How can a binder grip a surface where hydrophobic side chains lie among charged ones? The target, an intracellular proteinase inhibitor BsuPI domain-containing protein from Bacillaceae, offers strands and loops in which leucine, isoleucine and valine mix with threonine, lysine and glutamate. Covering the nonpolar groups pays, but stripping water from nearby charges has a cost.

Target sequence: MKKTLLFLCIILLSACTNKTDEGKEVTAPMEKTNQVLLKASAEGSADQAVLKLIIQNDTDIKKTFSFQTGQTYELTVLDSEGKEMYKYSKGKMFTQALREIALEPGEKKVYQEVWGYDKKVSPGEYKVIAVFLGKEKGGETLTAKGTLEIPES

Starting binder, a 124-residue nanobody: QVQLVESGGGLVQAGGSLKVSCAASGRDFDIYQMAWFRQAPGKEREFVSGILVSGSTEYADSVKGRFTISRDNTKNTVSLQMDSLKPEDTAVYYCAALVVGLGRVSNAGVIQYWGQGTQVTVSS

Structure prediction before any mutation:
């Protein structure tokens, strides 16, 4: 019988390794927020990035958002120096039509865009800024910041 | 999401200097373009100066060379150093914020957040 399991037992003593102690669990009890949540996420590859805007009505009441144009959201990517690398609306035209989008209680909508790099993009960490352009009555636009990691090619 | 509070206004003689500051509260100051606008009695609110997320700056022609905008992302502040002040610089000065990507910060019509304003008075 090999004694390598005794060394693993020392590592697996949860009191010694304390992997269960990660502080992330301590903050998790606030999952129900009773507000509308906006999140930005992204997944980068060598030749493109997939950008997502996620909006969720985490309240018990229907939420209605008013828009002044056909543009529902904006997605912007910045490099570490604040240079604009991507903007969803760039080169697009939108109608100036009033419209509404409603979210039922608990409803989530996901909007997705693909940024194909047509110029050389350095690997590294980028900022992703999402704005949902709809407003509740008397409210403001929702904004979220996310990160994009572009791998080495 | 952002609240803006100006300070540093006051009375100053022509030819003098004054610095106004804007403290921003809320999340993610580093993704906002920041600007100063001003409004004199009987006039429309006008753009004075802006500073982008990149640190690039813009000035109205009437203040170029006399005013300097700066930002400090660690303190969440934007400041306007005003030198060689003239009586026509007398106005309420407003701090303004616009998230990157939603237009030019020099366009008052797209500004998301305004401060309450601080009075600057330049006596002759």
């Amino acid at each position: 019988m090999k004694k390598t399991l005794l060394f693993l037992c020392i590592i697996l003593l949860s009191a010694c390794t304390n992997k269960t102690d990660e502080g992330k669990e301590v903050t998790a009890p606030m999952e129900k927020t009773n507000q509308v949540l906006l999140k930005a996420s992204a997944e980068g590859s060598a030749d493109q990035a997939v950008l997502k805007l996620i909006i969720q009505n985490d309240t018990d009441i229907k939420k209605t958002f008013s828009f002044q144009t056909g543009q529902t959201y904006e997605l912007t990517v910045l490099d570490s120096e604040g240079k604009e690398m991507y903007k969803y609306s760039k080169g697009k035209m939108f109608t100036q039509a009033l419209r509404e989008i409603a979210l039922e209680p608990g409803e989530k909508k996901v909007y997705q865009e693909v940024w194909g790099y047509d110029k050389k993009v350095s690997p590294g960490e980028y900022k992703v800024i999402a704005v949902f352009l709809g407003k509740e009555k008397g409210g403001e636009t929702l904004t979220a910041k996310g990160t994009l990691e572009i791998p080495e090619s | 999401q952002v609240q803006l509070v100006e300070s540093g206004g006051g009375l100053v003689q022509a030819g003098g200097s004054l610095k106004v500051s804007c403290a921003a509260s809320g999340r993610d100051f580093d993704i906002y373009q920041m600007a100063w606008f001003r409004q004199a009695p009987g006039k429309e609110r006008e753009f004075v100066s802006g500073i982008l997320v990149s640190g690039s700056t813009e000035y109205a022609d009437s203040v170029k060379g006399r005013f300097t905008i700066s930002r400090d992302n660690t303190k969440n502040t934007v400041s306007l150093q005003m030198d060689s002040l003239k009586p026509e610089d007398t106005a309420v000065y407003y701090c303004a914020a616009l998230v990157v990507g939603l237009g030019r910060v020099s366009n008052a019509g797209v500004i998301q957040y305004w401060g309450q304003g601080t009075q600057v008075t330049v006596s002759s």

Residues are numbered sequentially along each chain, not by an antibody scheme. All structures and effects here are computed predictions, untested by experiment. Each mutant is made from the baseline, the best design so far, and compared with it.

Problem: What does Y32S, in the binder's CDR1, do to binding?

Solution: Predicted binding is greatly reduced. Tyr32 only grazes target Thr143, yet the serine mutant cannot be placed reliably. So slight a contact does not explain the loss; the ring may support the binder's own loops.

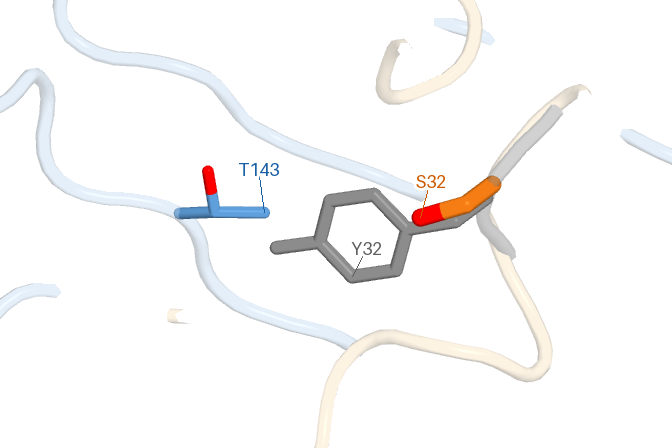
Y32S beside target Thr143, with the old side chain gray, the new one orange and target residues blue. Each close-up shows one of several predicted models, with close polar atoms joined by dashes; the description keeps to bonds found in a majority of the models.

Problem: How does G101Y, in CDR3, affect the complex?

Solution: It is predicted to destabilize the complex severely. The backbone of Gly101 hydrogen-bonds to target Lys87, whereas the mutant has no dependable binding geometry. The loop may need glycine's flexibility or lack room for a ring.

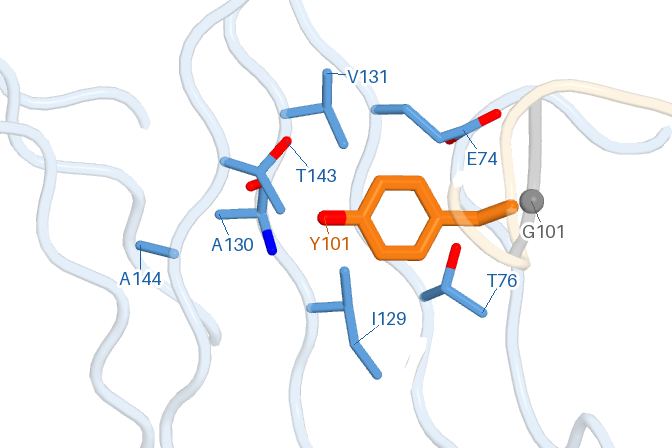
G101Y overlaid on the baseline pose, near target Glu74, Thr76, Ile129 and Val131.

Problem: What follows from L102E, in CDR3?

Solution: The modelled interaction gets much weaker. Leu102 rests against target Glu74, Val131 and Leu133; with glutamate, the binder's placement is uncertain. A carboxylate probably suits the nonpolar residues poorly and repels Glu74.

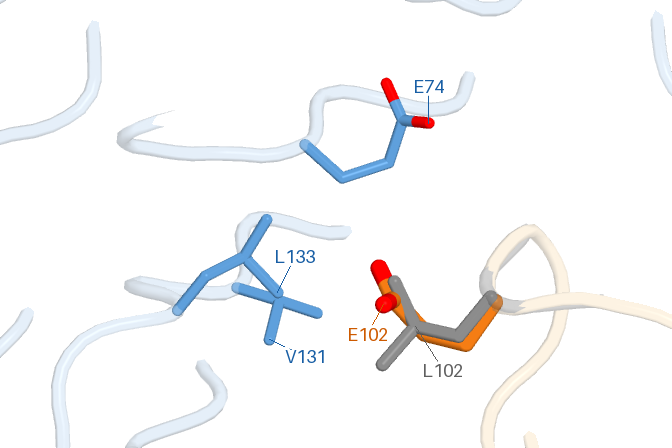
L102E overlaid on the baseline pose, with target Glu74, Val131 and Leu133.

Problem: How does the CDR3 mutant V100N fare?

Solution: It is predicted to bind far more weakly. Val100 lies against target Leu78 and Ile129, and no convincing arrangement emerges with asparagine. Its amide would likely give up water without finding partners on these hydrophobic side chains.

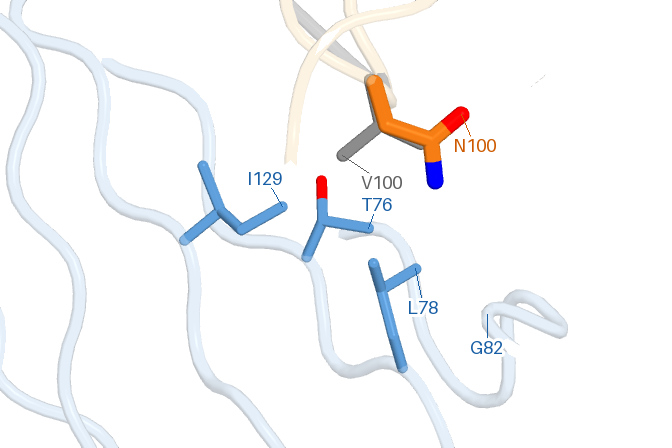
V100N with target Thr76, Leu78, Gly82 and Ile129.

Problem: What is the effect of Y32K, in CDR1?

Solution: It is expected to reduce affinity sharply. Tyrosine's glancing contact with target Thr143 gives way to a poorly defined complex. With both serine and lysine faring badly, the aromatic ring may have a role that the contacts do not reveal.

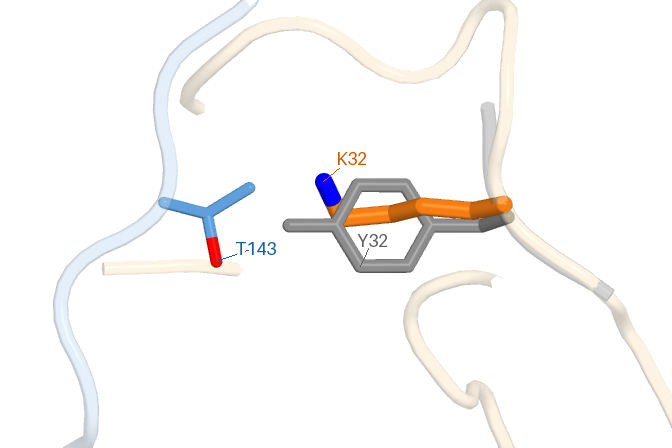
Y32K overlaid on the baseline pose, beside target Thr143.

Problem: What happens with I31T, in CDR1?

Solution: Predicted binding is reduced. Ile31 leans on target Ile129, while the mutant's position is unresolved. Threonine keeps the branched shape but is shorter and more polar, probably a poorer match for that hydrophobic neighbour.

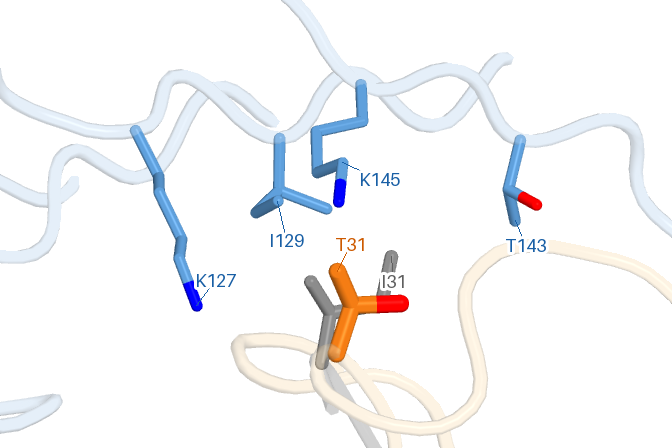
I31T with target Lys127, Ile129, Thr143 and Lys145.

Problem: What does V100A, in CDR3, do to binding?

Solution: Predicted binding is greatly improved, and this mutant becomes the baseline. Where valine presses on target Leu78 and Ile129, alanine only brushes them and Thr76. Binder Leu102 also loses contact with target Leu133. These losses do not explain the gain; perhaps a smaller side chain lets the loop settle with less strain.

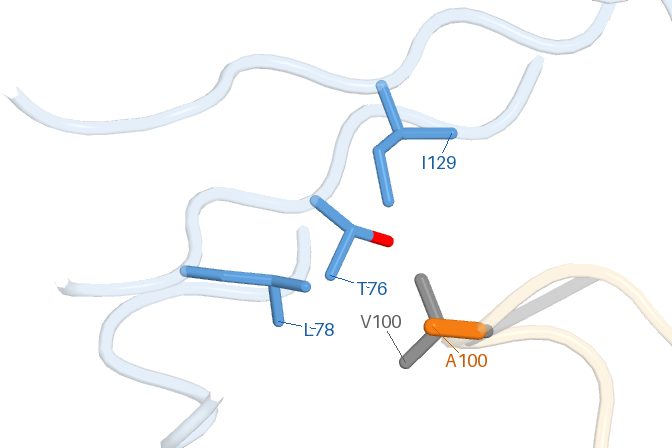
V100A with target Thr76, Leu78 and Ile129.

Problem: How does D30Y, in CDR1, affect the complex?

Solution: It is predicted to destabilize the complex greatly. Asp30 forms salt bridges with target Lys127 and Lys145, and the tyrosine mutant has no trustworthy fit. Losing the negative charge beside these lysines is the likely cause.

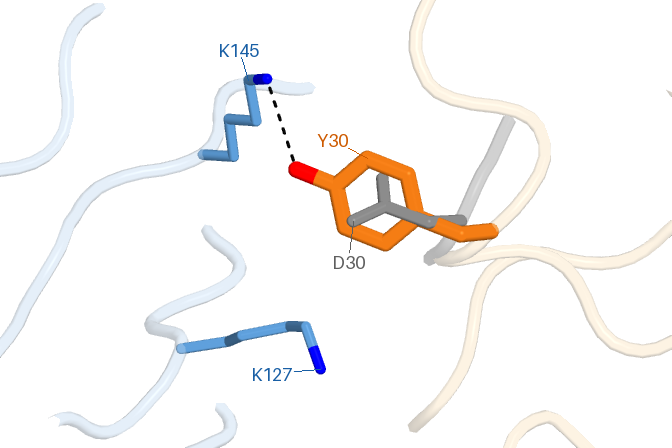
D30Y with target Lys127 and Lys145.

Problem: What follows from V53T, in CDR2?

Solution: The modelled interaction gets stronger, so V53T joins V100A in the baseline. Threonine, similar to valine in shape, keeps the contact with target Leu78 while also meeting Gly82 and hydrogen-bonding to its backbone. Binder Ser54 gains a backbone-to-backbone hydrogen bond with Gly82 as well.

Elsewhere, binder Asp30 and Ala100 settle against target Lys127 and Leu78, respectively. The binder gives up Asp28's salt bridge to Lys145, Gly101's hydrogen bond to Lys87 and Tyr113's packing against Glu140. Anchoring CDR2 plausibly outweighs these losses.

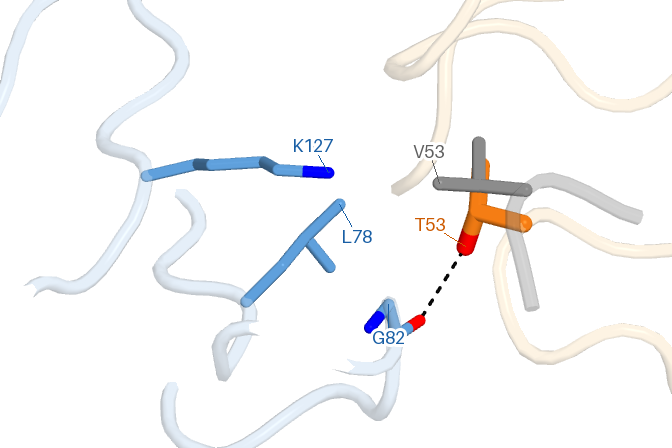
V53T with target Leu78, Gly82 and Lys127.

Problem: How does T53E, at the same position, fare?

Solution: The mutant is predicted to bind much more weakly. Glutamate still touches target Leu78 but loses threonine's packing and hydrogen bond at Gly82. The contacts just gained by binder Asp30, Ser54 and Ala100 disappear too. Binder Gly101 and Tyr113 recover theirs, and Val99 meets target Thr143, apparently without compensating. The long, charged side chain probably unseats CDR2.

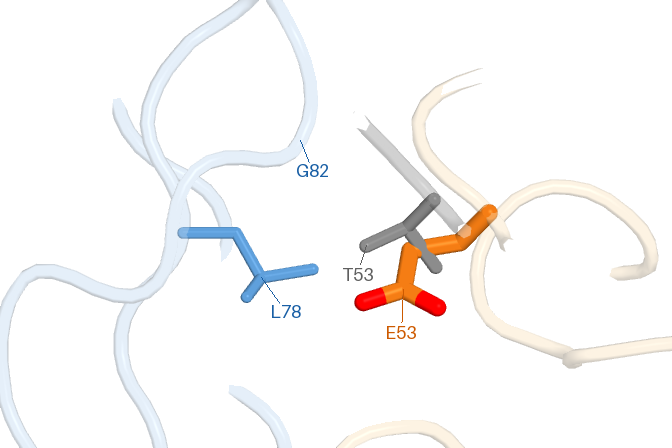
T53E with target Leu78 and Gly82.

Problem: What is the effect of A100Y, in CDR3?

Solution: It is expected to reduce affinity greatly. Alanine sits against target Leu78; tyrosine also reaches Thr76, Glu84 and Ile129, hydrogen-bonding to Glu84. Binder Gly101 and Tyr113 regain contacts, but Ser54 loses its bond to target Gly82, and Leu102 leaves target Glu74. The ring seems to win its contacts by pushing other parts of the binder out of place.

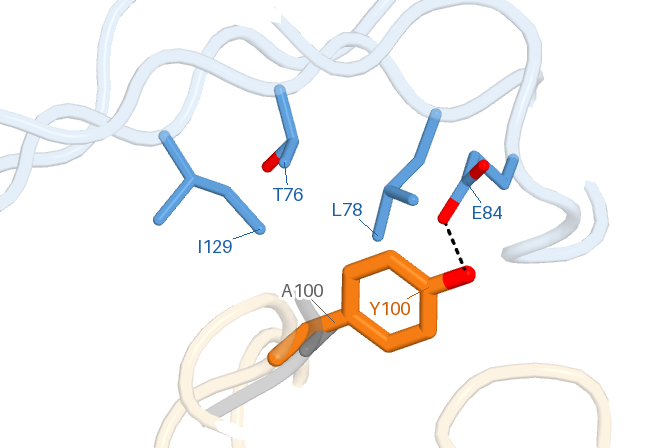
A100Y with target Thr76, Leu78, Glu84 and Ile129.

Problem: What happens with G101L, in CDR3?

Solution: The modelled interaction gets far weaker. In this baseline Gly101 merely skims target Glu74, Thr76, Glu84 and Lys87, yet leucine leaves the binding mode in doubt. The Lys87 hydrogen bond is already absent, so glycine's size or flexibility is probably what matters.

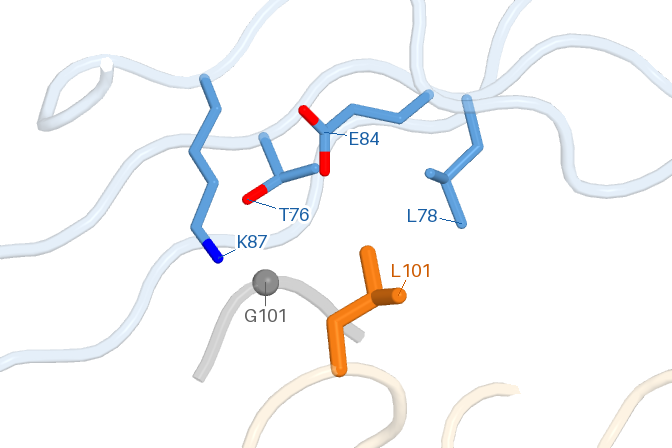
G101L with target Thr76, Leu78, Glu84 and Lys87.

Problem: What does S54D, in CDR2, do to binding?

Solution: This replacement is expected to enhance affinity and is added to the baseline. Aspartate keeps serine's backbone hydrogen bond with target Gly82 and its contact with Lys83, and now fits against Gly82 too. Binder Tyr113 loses its hydrogen bond to target Glu140. Attraction to Lys83 may help, although no salt bridge appears.

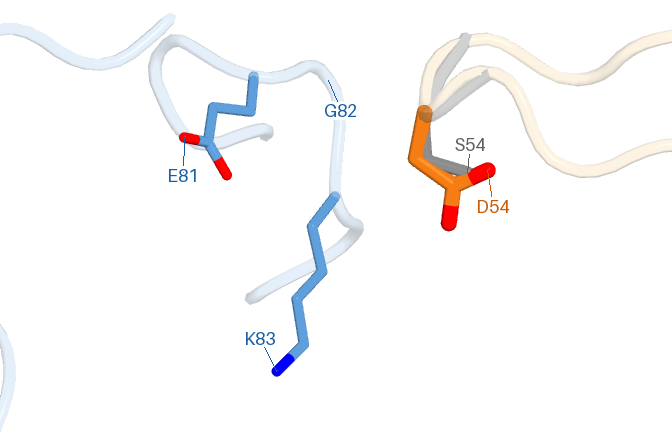
S54D with target Glu81, Gly82 and Lys83.

Problem: How does I31P, in CDR1, affect the complex?

Solution: It is predicted to destabilize the complex severely. Ile31 now nestles against target Ile129 and Lys145, whereas the proline mutant cannot be positioned with confidence. Proline offers less hydrophobic reach and constrains the backbone, possibly distorting the loop.

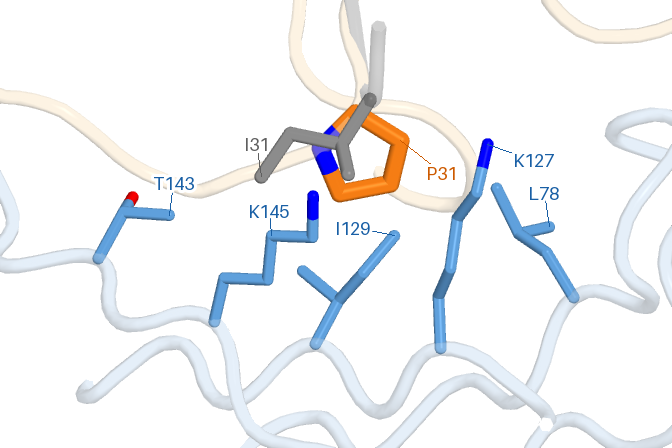
I31P overlaid on the baseline pose, near target Lys127, Ile129 and Lys145.

Problem: What follows from G101M, in CDR3?

Solution: Predicted binding is sharply reduced. Glycine lightly touches target Glu74, Thr76, Glu84 and Lys87; methionine yields no reliable arrangement. Even a flexible, unbranched side chain fares like tyrosine and leucine, again suggesting tight space or a backbone shape that favors glycine.

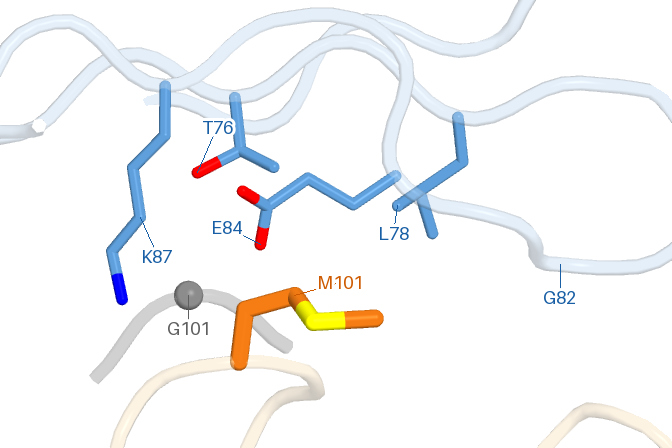
G101M with target Thr76, Leu78, Glu84 and Lys87.

Problem: How does D30Y fare now that the baseline includes V53T+S54D?

Solution: The mutant is again predicted to bind far more weakly. This time tyrosine lies against target Lys127 and Lys145 and hydrogen-bonds to the latter, but aspartate's salt bridges are gone. Binder Asp28 gains a salt bridge to Lys145, while Ile31 loses contact with that lysine. A neutral ring appears to be a poor substitute for a well-placed charge.

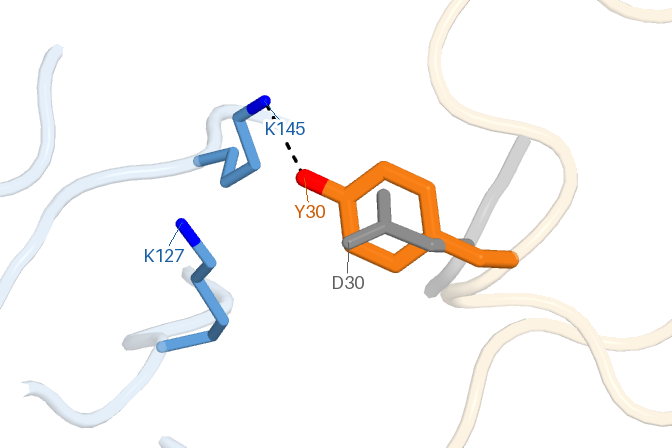
D30Y with target Lys127 and Lys145.

The best design overall is V53T+S54D+A100 in place of the starting valine, that is, V53T+S54D+V100A. It has a confidently modelled interface and is predicted to bind far more tightly than the starting nanobody.

Final sequence: QVQLVESGGGLVQAGGSLKVSCAASGRDFDIYQMAWFRQAPGKEREFVSGILTDGSTEYADSVKGRFTISRDNTKNTVSLQMDSLKPEDTAVYYCAALVAGLGRVSNAGVIQYWGQGTQVTVSS

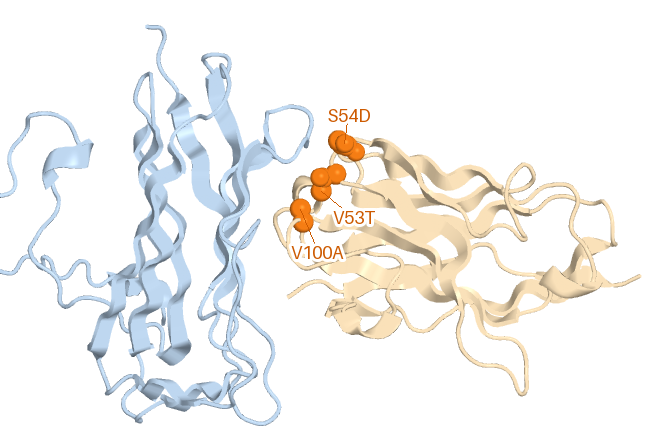
The final complex, with the target pale blue, the binder pale orange and side chains that differ from the start as orange spheres.

For this target, the predictions favor a close fit across all three binder loops. In CDR1, they favor a negative charge at position 30, facing target Lys127 and Lys145, hydrophobic isoleucine at 31 against target Ile129, and tyrosine at 32 despite its slight contact. In CDR2, compact, hydrogen-bonding Thr53 and its neighbour Asp54 hold the target loop at Gly82 and Lys83. In CDR3, the preference is for small, nonpolar alanine at 100 against target Leu78, glycine at 101, and leucine at 102 against target Glu74 and Val131.

The predictions disfavor tyrosine at 30, threonine or proline at 31, serine or lysine at 32, glutamate at 53 or 102, polar or bulky residues at 100, and large side chains at 101. Extra contact at one position seems to be of little use when it disturbs the fit of the others.